# Shaping a minibinder for an acyl carrier protein

The target is an acyl carrier protein from Actinomycetes, a member of a family that ferries growing acyl chains between enzymes.

Target sequence: MERFGIDELITLLRECAGEDESAALSGGDILDAEFEELGYDSLALFNTVNRIERDYRVRLPDHVVDEARTPRALIRAVSERLAEPA

Starting binder, 92 residues: SVKEELEKLYNSDLSKKEKEKLSREFLKKYYNDPEFREIREKAMKSPRFRRFVEAVRKKYPGVDLSDEKELFKFIAKNFPDTMLNFYIRILN

Predicted structure:
């Protein structure tokens, strides 16, 4: 429950993104691809970040949507918050 | 209270459709409530909320979101979980 990795992120992206954006998550190494290259706009990313905050009971930095442009960067940001004392 | 109602909605396990309905009813009932007006004012000053609104306007340029009430109604209809999270962030 307190872990957040690529499988968890893919699940949330598919739930929070529009239908046009869901196909890009299959087929290869996506960890370092930018979300926009994968077909996810800022709005889908905002929705995903808000779901992460709710589901994992964490608060991500306000600028995370602008700075965490790849799955690897977002996973790192979430994992850092999960490792902090409440 | 407004805070208690928002927390109940935020923490509920309701479907997205049910949350959309209740969030719209909440807005209809409490939009002009002084406590909720303060929450809305703080949201409009929040950099994260303002960037979210920019993203909404960019994706839906044909929708007139210049009016604050219509903006909050649109977001409650289409992004209820995201909007509730913003309100809860402001309350904390």
């Amino acid at each position: 429950m307190e872990r957040f990795g690529i499988d968890e992120l893919i699940t949330l992206l598919r739930e929070c993104a529009g239908e046009d954006e869901s196909a890009a998550l299959s087929g290869g190494d996506i960890l370092d691809a930018e979300f926009e290259e994968l077909g996810y706009d800022s709005l889908a990313l905002f929705n995903t970040v808000n779901r992460i905050e709710r589901d994992y009971r964490v608060r991500l930095p306000d600028h995370v949507v602008d700075e965490a442009r790849t799955p690897r960067a977002l996973i790192r940001a979430v994992s850092e918050r999960l490792a902090e004392p409440a | 209270s407004v805070k208690e109602e928002l927390e109940k909605l935020y923490n509920s396990d309701l479907s997205k459709k049910e949350k959309e309905k209740l969030s719209r009813e909440f807005l209809k009932k409490y939009y002009n409530d002084p406590e909720f007006r303060e929450i809305r004012e703080k949201a409009m000053k929040s950099p994260r909320f303002r960037r979210f609104v920019e993203a909404v306007r960019k994706k839906y340029p044909g929708v007139d979101l210049s009016d604050e009430k219509e903006l909050f109604k649109f977001i409650a209809k289409n992004f209820p979980d995201t909007m509730l999270n913003f309100y809860i962030r402001i309350l904390n």

The site centres on the target's helical stretch from Ser42 to Arg54, with neighbouring loops and a short helical piece at Asp66. The binder meets it mainly through its fourth and sixth helices. Every structure and binding effect here is computed rather than measured.

Each step swaps one or two binder residues and is compared with the reference, the best design so far.

## Step 1

Q: With Phe72 to His and Ile88 to Val, which way does predicted binding move?

A: Neither way, so the reference stays. Position 72 has no steady target contact before or after, and both residues at 88 only graze the target's Arg59.

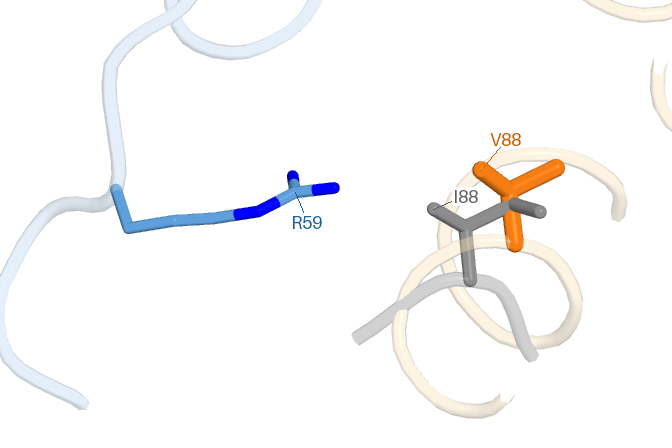
Ile88 to Val beside the target's Arg59, with the old side chain gray, the new one orange and target residues blue. Throughout, dashed lines are the polar contacts of just the one model drawn; the discussion ignores those that don't recur across predictions.

## Step 2

Q: What is the binding consequence of Arg48 to Glu with Asn85 to His?

A: Reduced predicted binding, and the pose becomes uncertain. The binder's Arg48 had a salt bridge to the target's Glu53, while its Asn85 hydrogen-bonded to the target's Asn50, Glu53 and Arg59. Placing an acid opposite an acid is a plausible cause, though the two swaps cannot be separated.

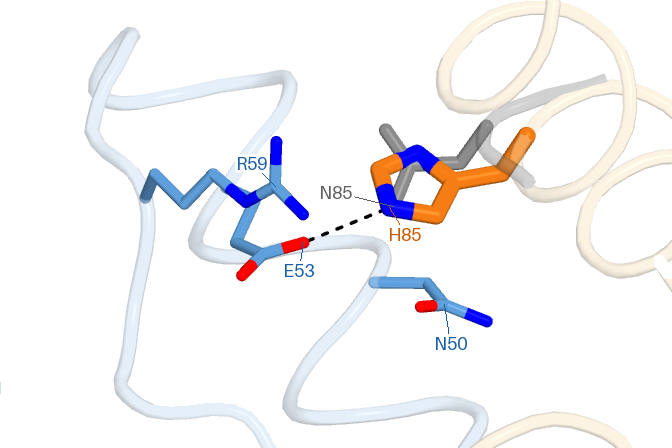
Asn85 to His, with the target's Asn50, Glu53 and Arg59.

## Step 3

Q: Imagine changing only Lys59 to Arg. How would affinity compare?

A: Predicted affinity is higher, and this becomes the reference. Both side chains form a salt bridge with the target's Asp41 and rest against its Leu43, so the contacts alone do not explain the gain. Arginine's broad, flat charged group may engage the carboxylate better.

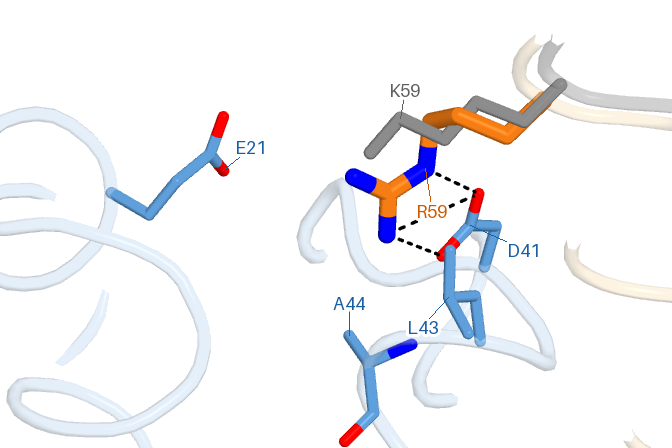
Lys59 to Arg, with the target's Glu21, Asp41, Leu43 and Ala44.

## Step 4

Q: Does Arg48 to Glu with Arg51 to Val outperform the reference?

A: No, it is predicted to underperform badly, with no reliable placement on the target. These binder arginines paired with the target's Glu53 and Asp66, respectively. Removing two positive charges and adding a negative one probably suits this acidic patch poorly.

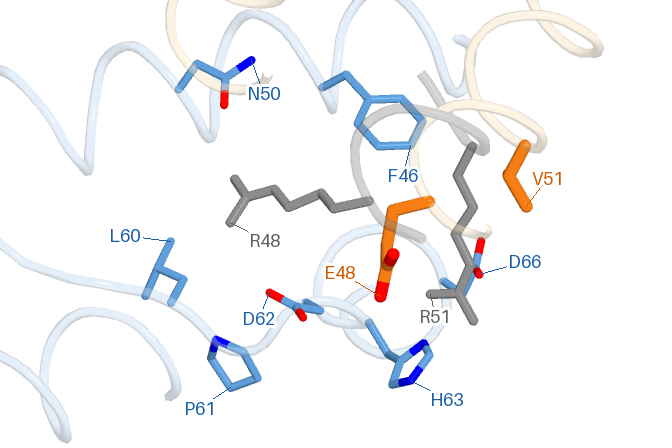
Arg48 to Glu and Arg51 to Val, with target residues including Phe46, Asp62 and Asp66.

## Step 5

Q: What's the verdict on Arg51 to Leu with Arg59 to Ala?

A: Unfavourable, with weaker predicted binding. The new residues still touch the target's Phe46 and Leu43, but the salt bridges to its Asp66 and Asp41 are gone. Nonpolar contact seems unable to replace the charges, although we cannot say which loss matters more.

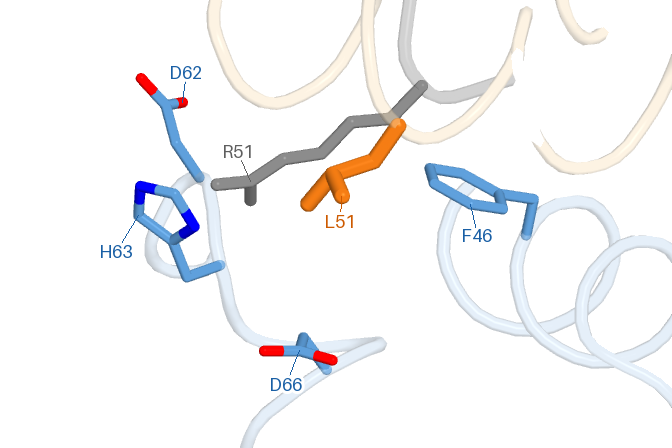
Arg51 to Leu, with the target's Phe46, Asp62, His63 and Asp66.

## Step 6

Q: In which direction does Met83 to Glu shift binding?

A: No shift is predicted, and the reference stands. Although position 83 lies on the binder's sixth helix, neither side chain holds a contact with the target, which probably explains why a new charge is tolerated.

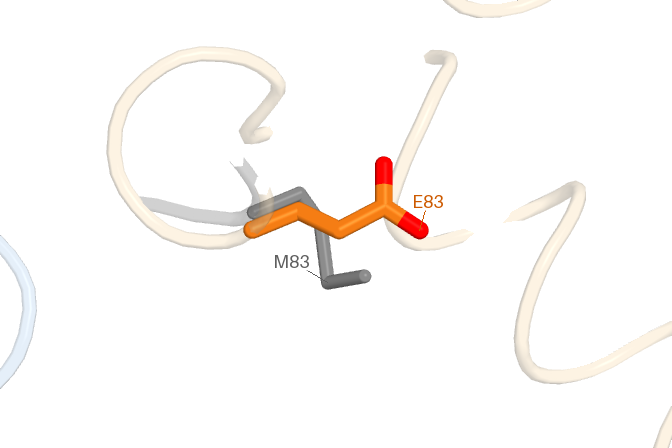
Met83 to Glu, with no target residue near enough to draw.

## Step 7

Q: How would you sum up Asn11 to Arg with Phe52 to Tyr?

A: Predicted binding is enhanced, and both swaps are carried forward. On the binder's fourth helix, Tyr52 keeps phenylalanine's packing against the target's Leu43 and Phe46, and adds packing and a hydrogen bond with its Asn47.

On the first helix, Asn11 only brushed the target's Arg57. Arg11 hydrogen-bonds to the backbone of the target's Arg54, though it brings like charge near Arg57. Either swap, or both, could supply the gain.

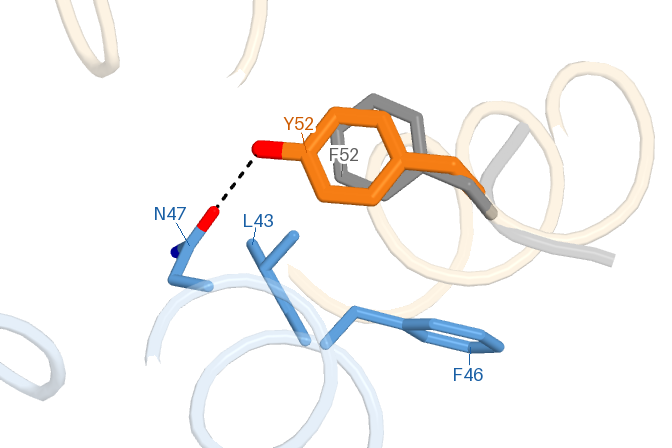
Phe52 to Tyr, with the target's Leu43, Phe46 and Asn47.

## Step 8

Q: Suppose the only difference is Phe86 to Val. How does affinity compare?

A: Predicted affinity is comparable, so the binder keeps Phe86. Either residue makes just glancing contact with the target's Asn50, suggesting that the ring contributes little here.

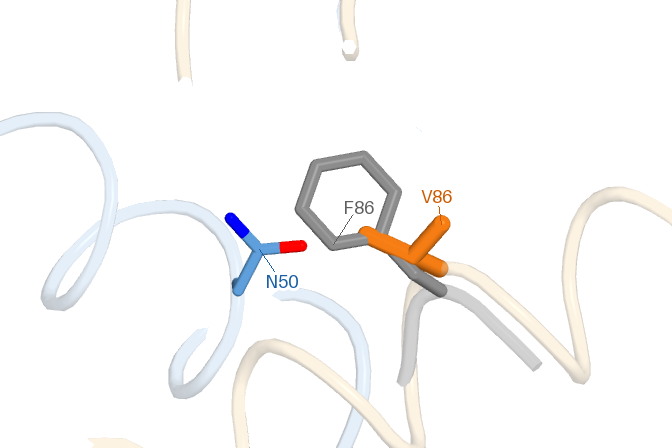
Phe86 to Val beside the target's Asn50.

## Step 9

Q: Does Arg59 to Glu with Asn85 to Ser beat the reference?

A: No, predicted binding falls sharply and the pose is in doubt. The binder's Glu59 puts an acid where a salt bridge to the target's Asp41 stood, and serine may be too short to reproduce Asn85's hydrogen bonds. Both could contribute.

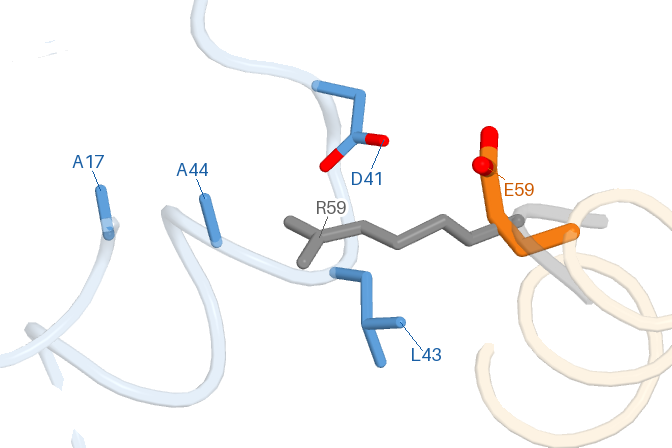
Arg59 to Glu, with the target's Ala17, Asp41, Leu43 and Ala44.

## Step 10

Q: What's the verdict on Asn85 to Arg?

A: Unfavourable: modelled binding weakens. Arginine gains a salt bridge to the target's Glu53 but gives up asparagine's hydrogen bonds to the target's Asn50 and Arg59. A compact amide, which both donates and accepts hydrogen bonds, appears to suit this mixed polar spot better than a long cation.

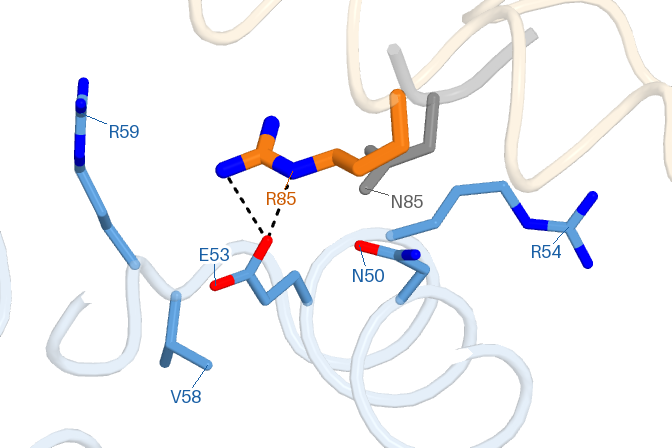
Asn85 to Arg, with target residues including Asn50, Glu53 and Arg59.

## Step 11

Q: Which way does Tyr52 to Asp take binding?

A: Steeply downward, in the prediction. Aspartate keeps contact with the target's Phe46 but loses its Leu43 and Asn47. A short, charged side chain is probably costly against this largely nonpolar patch.

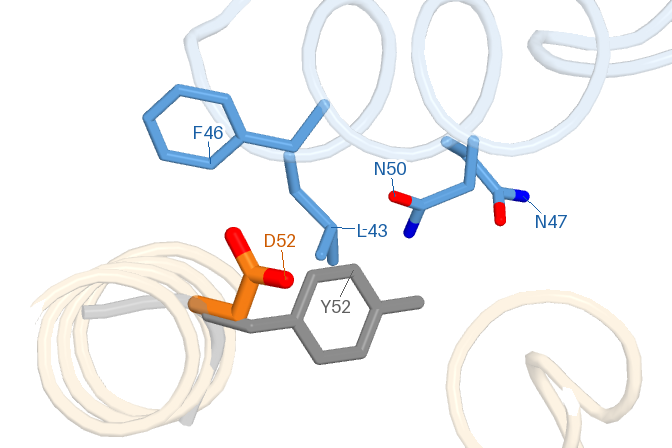
Tyr52 to Asp, with the target's Leu43, Phe46, Asn47 and Asn50.

## Step 12

Q: What does Phe86 to Pro do to binding?

A: Predicted binding is reduced. The faint contact with the target's Asn50 disappears, as does the hydrogen bond from the binder's Asn85 to that residue. Since valine was tolerated, the likely problem is the backbone: proline lacks the amide hydrogen a helix uses and may distort the sixth helix.

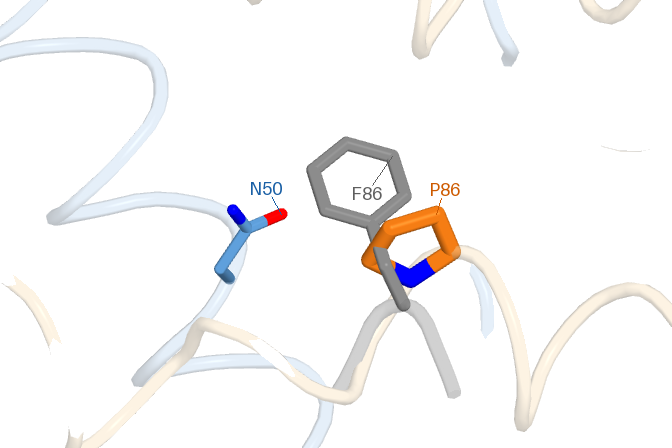
Phe86 to Pro beside the target's Asn50.

## Step 13

Q: Picture the reference with Tyr52 to Asn. How would its affinity compare?

A: Predicted affinity is lower. Like aspartate, asparagine touches only the target's Phe46. The drop is smaller, perhaps because it carries no charge, but being polar does not preserve tyrosine's hydrogen bond to the target's Asn47.

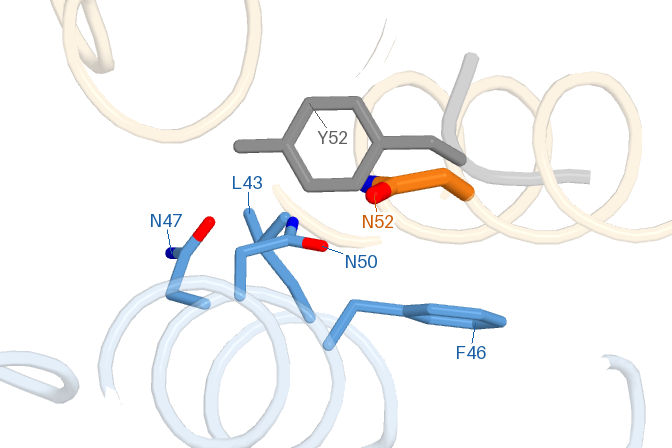
Tyr52 to Asn, with the target's Leu43, Phe46, Asn47 and Asn50.

## Step 14

Q: Does Tyr52 to Ile outperform the reference?

A: No, it is predicted to do far worse. Isoleucine also retains only the target's Phe46, so hydrophobicity alone is not enough. The position seems to need an aromatic ring's reach and shape. The contacts leave unexplained why isoleucine fares worse than asparagine.

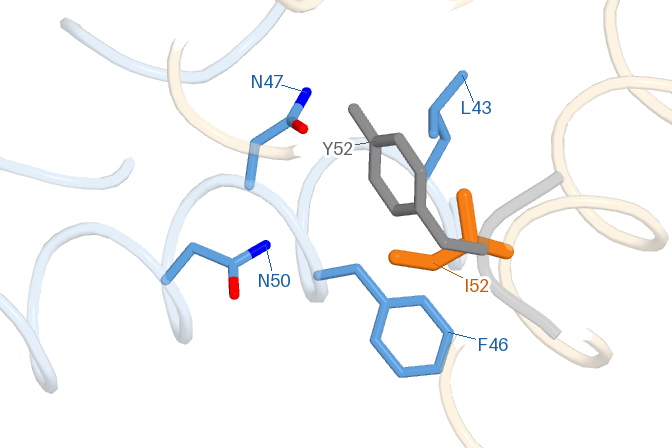
Tyr52 to Ile, with the target's Leu43, Phe46, Asn47 and Asn50.

## Step 15

Q: What's the verdict on Ala55 to Thr?

A: Unfavourable, with weaker computed binding. Alanine nestles against the target's Ser42, Leu43 and Phe46. Threonine loses Phe46, and the binder's neighbouring Val56 loses Leu43. A branched side chain may crowd this close approach between helices.

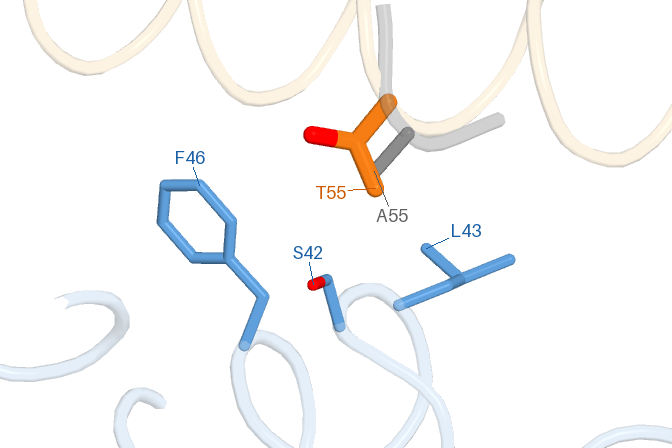
Ala55 to Thr, with the target's Ser42, Leu43 and Phe46.

## Step 16

Q: With Thr82 to Ser, which way does binding go?

A: Upward: predicted binding improves, giving a new reference. On the sixth helix, serine keeps the hydrogen bond to the target's Asn47 and adds one to its Asn50, against which the binder's Phe86 now settles. Shedding a methyl group may let the hydroxyl reach both amides.

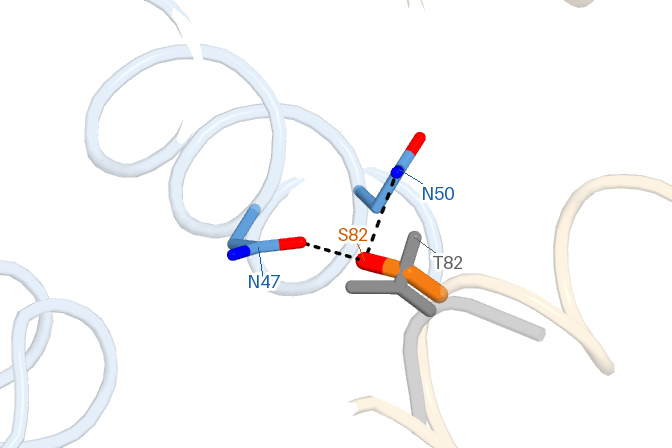
Thr82 to Ser, with the target's Asn47 and Asn50.

## Step 17

Q: What is the consequence of Phe79 to Val?

A: Reduced predicted binding. From a binder loop, phenylalanine covers the target's Leu43 and Asn47, whereas valine reaches only Asn47. Leaving Leu43 less covered is the likely cost.

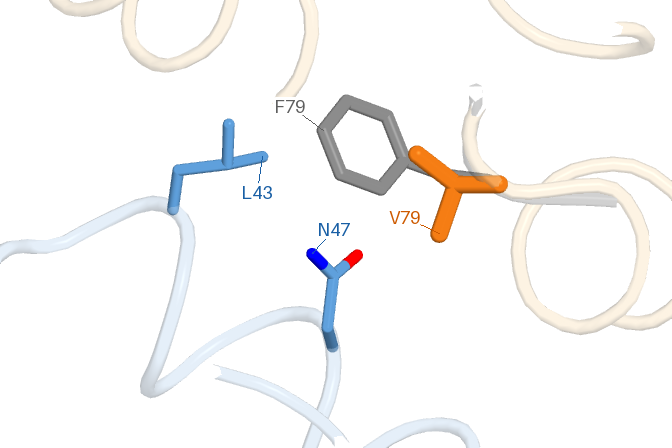
Phe79 to Val, with the target's Leu43 and Asn47.

## Step 18

Q: Imagine Arg89 to Trp as the sole swap. Where would affinity stand?

A: Below the reference, by prediction. Tryptophan lies against the target's Val58 and Arg59 and removes a like-charge pairing with the latter, but it forfeits salt bridges to the target's Glu53 and Asp62. The binder's Asn85 also loses its bond to that Arg59. These polar links appear to be worth more than the added packing.

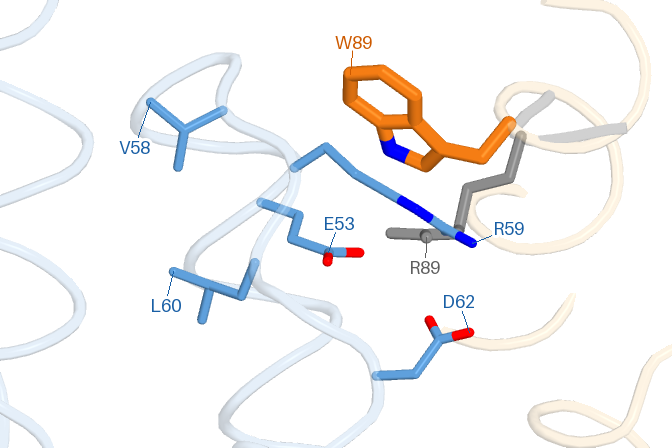
Arg89 to Trp, with target residues including Glu53, Val58, Arg59 and Asp62.

## Step 19

Q: Does Arg48 to His with Tyr52 to Leu do better than the reference?

A: No, its predicted binding is far weaker. The binder's Arg48 formed salt bridges with the target's Glu53 and Asp62 and hydrogen bonds to the backbone of its Leu60 and Pro61. Histidine keeps the packing but trades those links for one bond to Asp62's backbone. Leu52 touches only the target's Phe46. Both losses probably matter, in unknown shares.

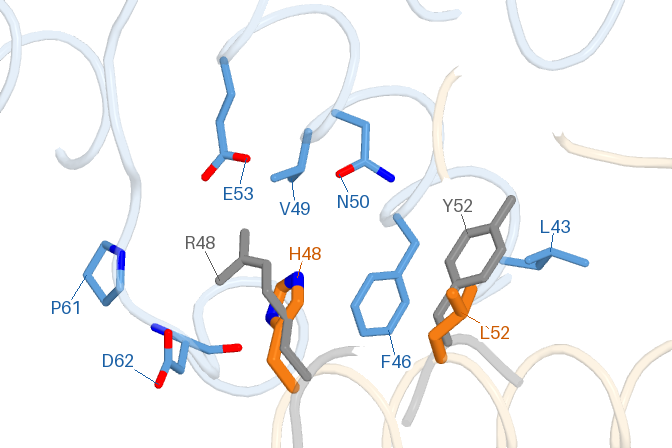
Arg48 to His and Tyr52 to Leu, with target residues including Leu43, Phe46, Glu53 and Asp62.

## What this target wants

The best design comes from step 16 and carries Asn11 to Arg, Phe52 to Tyr, Lys59 to Arg and Thr82 to Ser. It is predicted to bind far better than the start, with a confidently modelled interface.

Final binder: SVKEELEKLYRSDLSKKEKEKLSREFLKKYYNDPEFREIREKAMKSPRFRRYVEAVRKRYPGVDLSDEKELFKFIAKNFPDSMLNFYIRILN

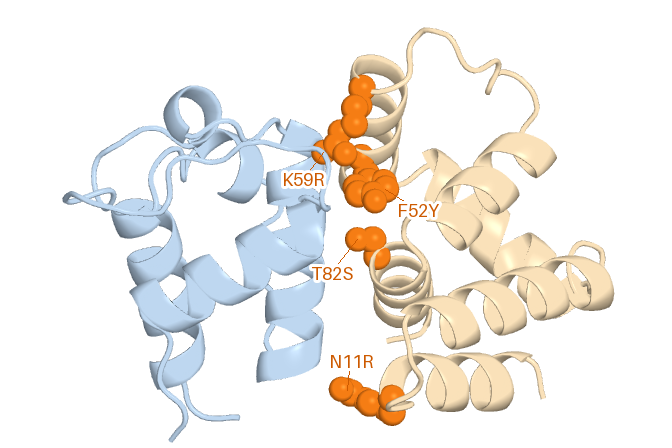
The final complex, with the target pale blue, the binder pale orange and side chains that differ from the start as orange spheres.

Around the target's Leu43 and Phe46, the predictions favour aromatic residues at binder positions 52 and 79 and a small alanine at 55. Tyrosine at 52 also reaches the target's Asn47. Along the polar stretch from Asn47 to Glu53, they favour compact hydrogen-bonding side chains, the binder's Ser82 and Asn85.

The target's acids appear to want arginines: binder positions 48 and 89 for Glu53 and Asp62, 51 for Asp66, and 59 for Asp41 and Glu21. The evidence is most direct at 59 and 89, since 48 and 51 change only in paired swaps.

Binder positions 72, 83, 86 and 88 show some freedom. The predictions argue against acids facing the acidic patches, trading salt bridges for nonpolar contact, shrinking the aromatics over Leu43, adding bulk at 55 or 85, and putting proline in the sixth helix.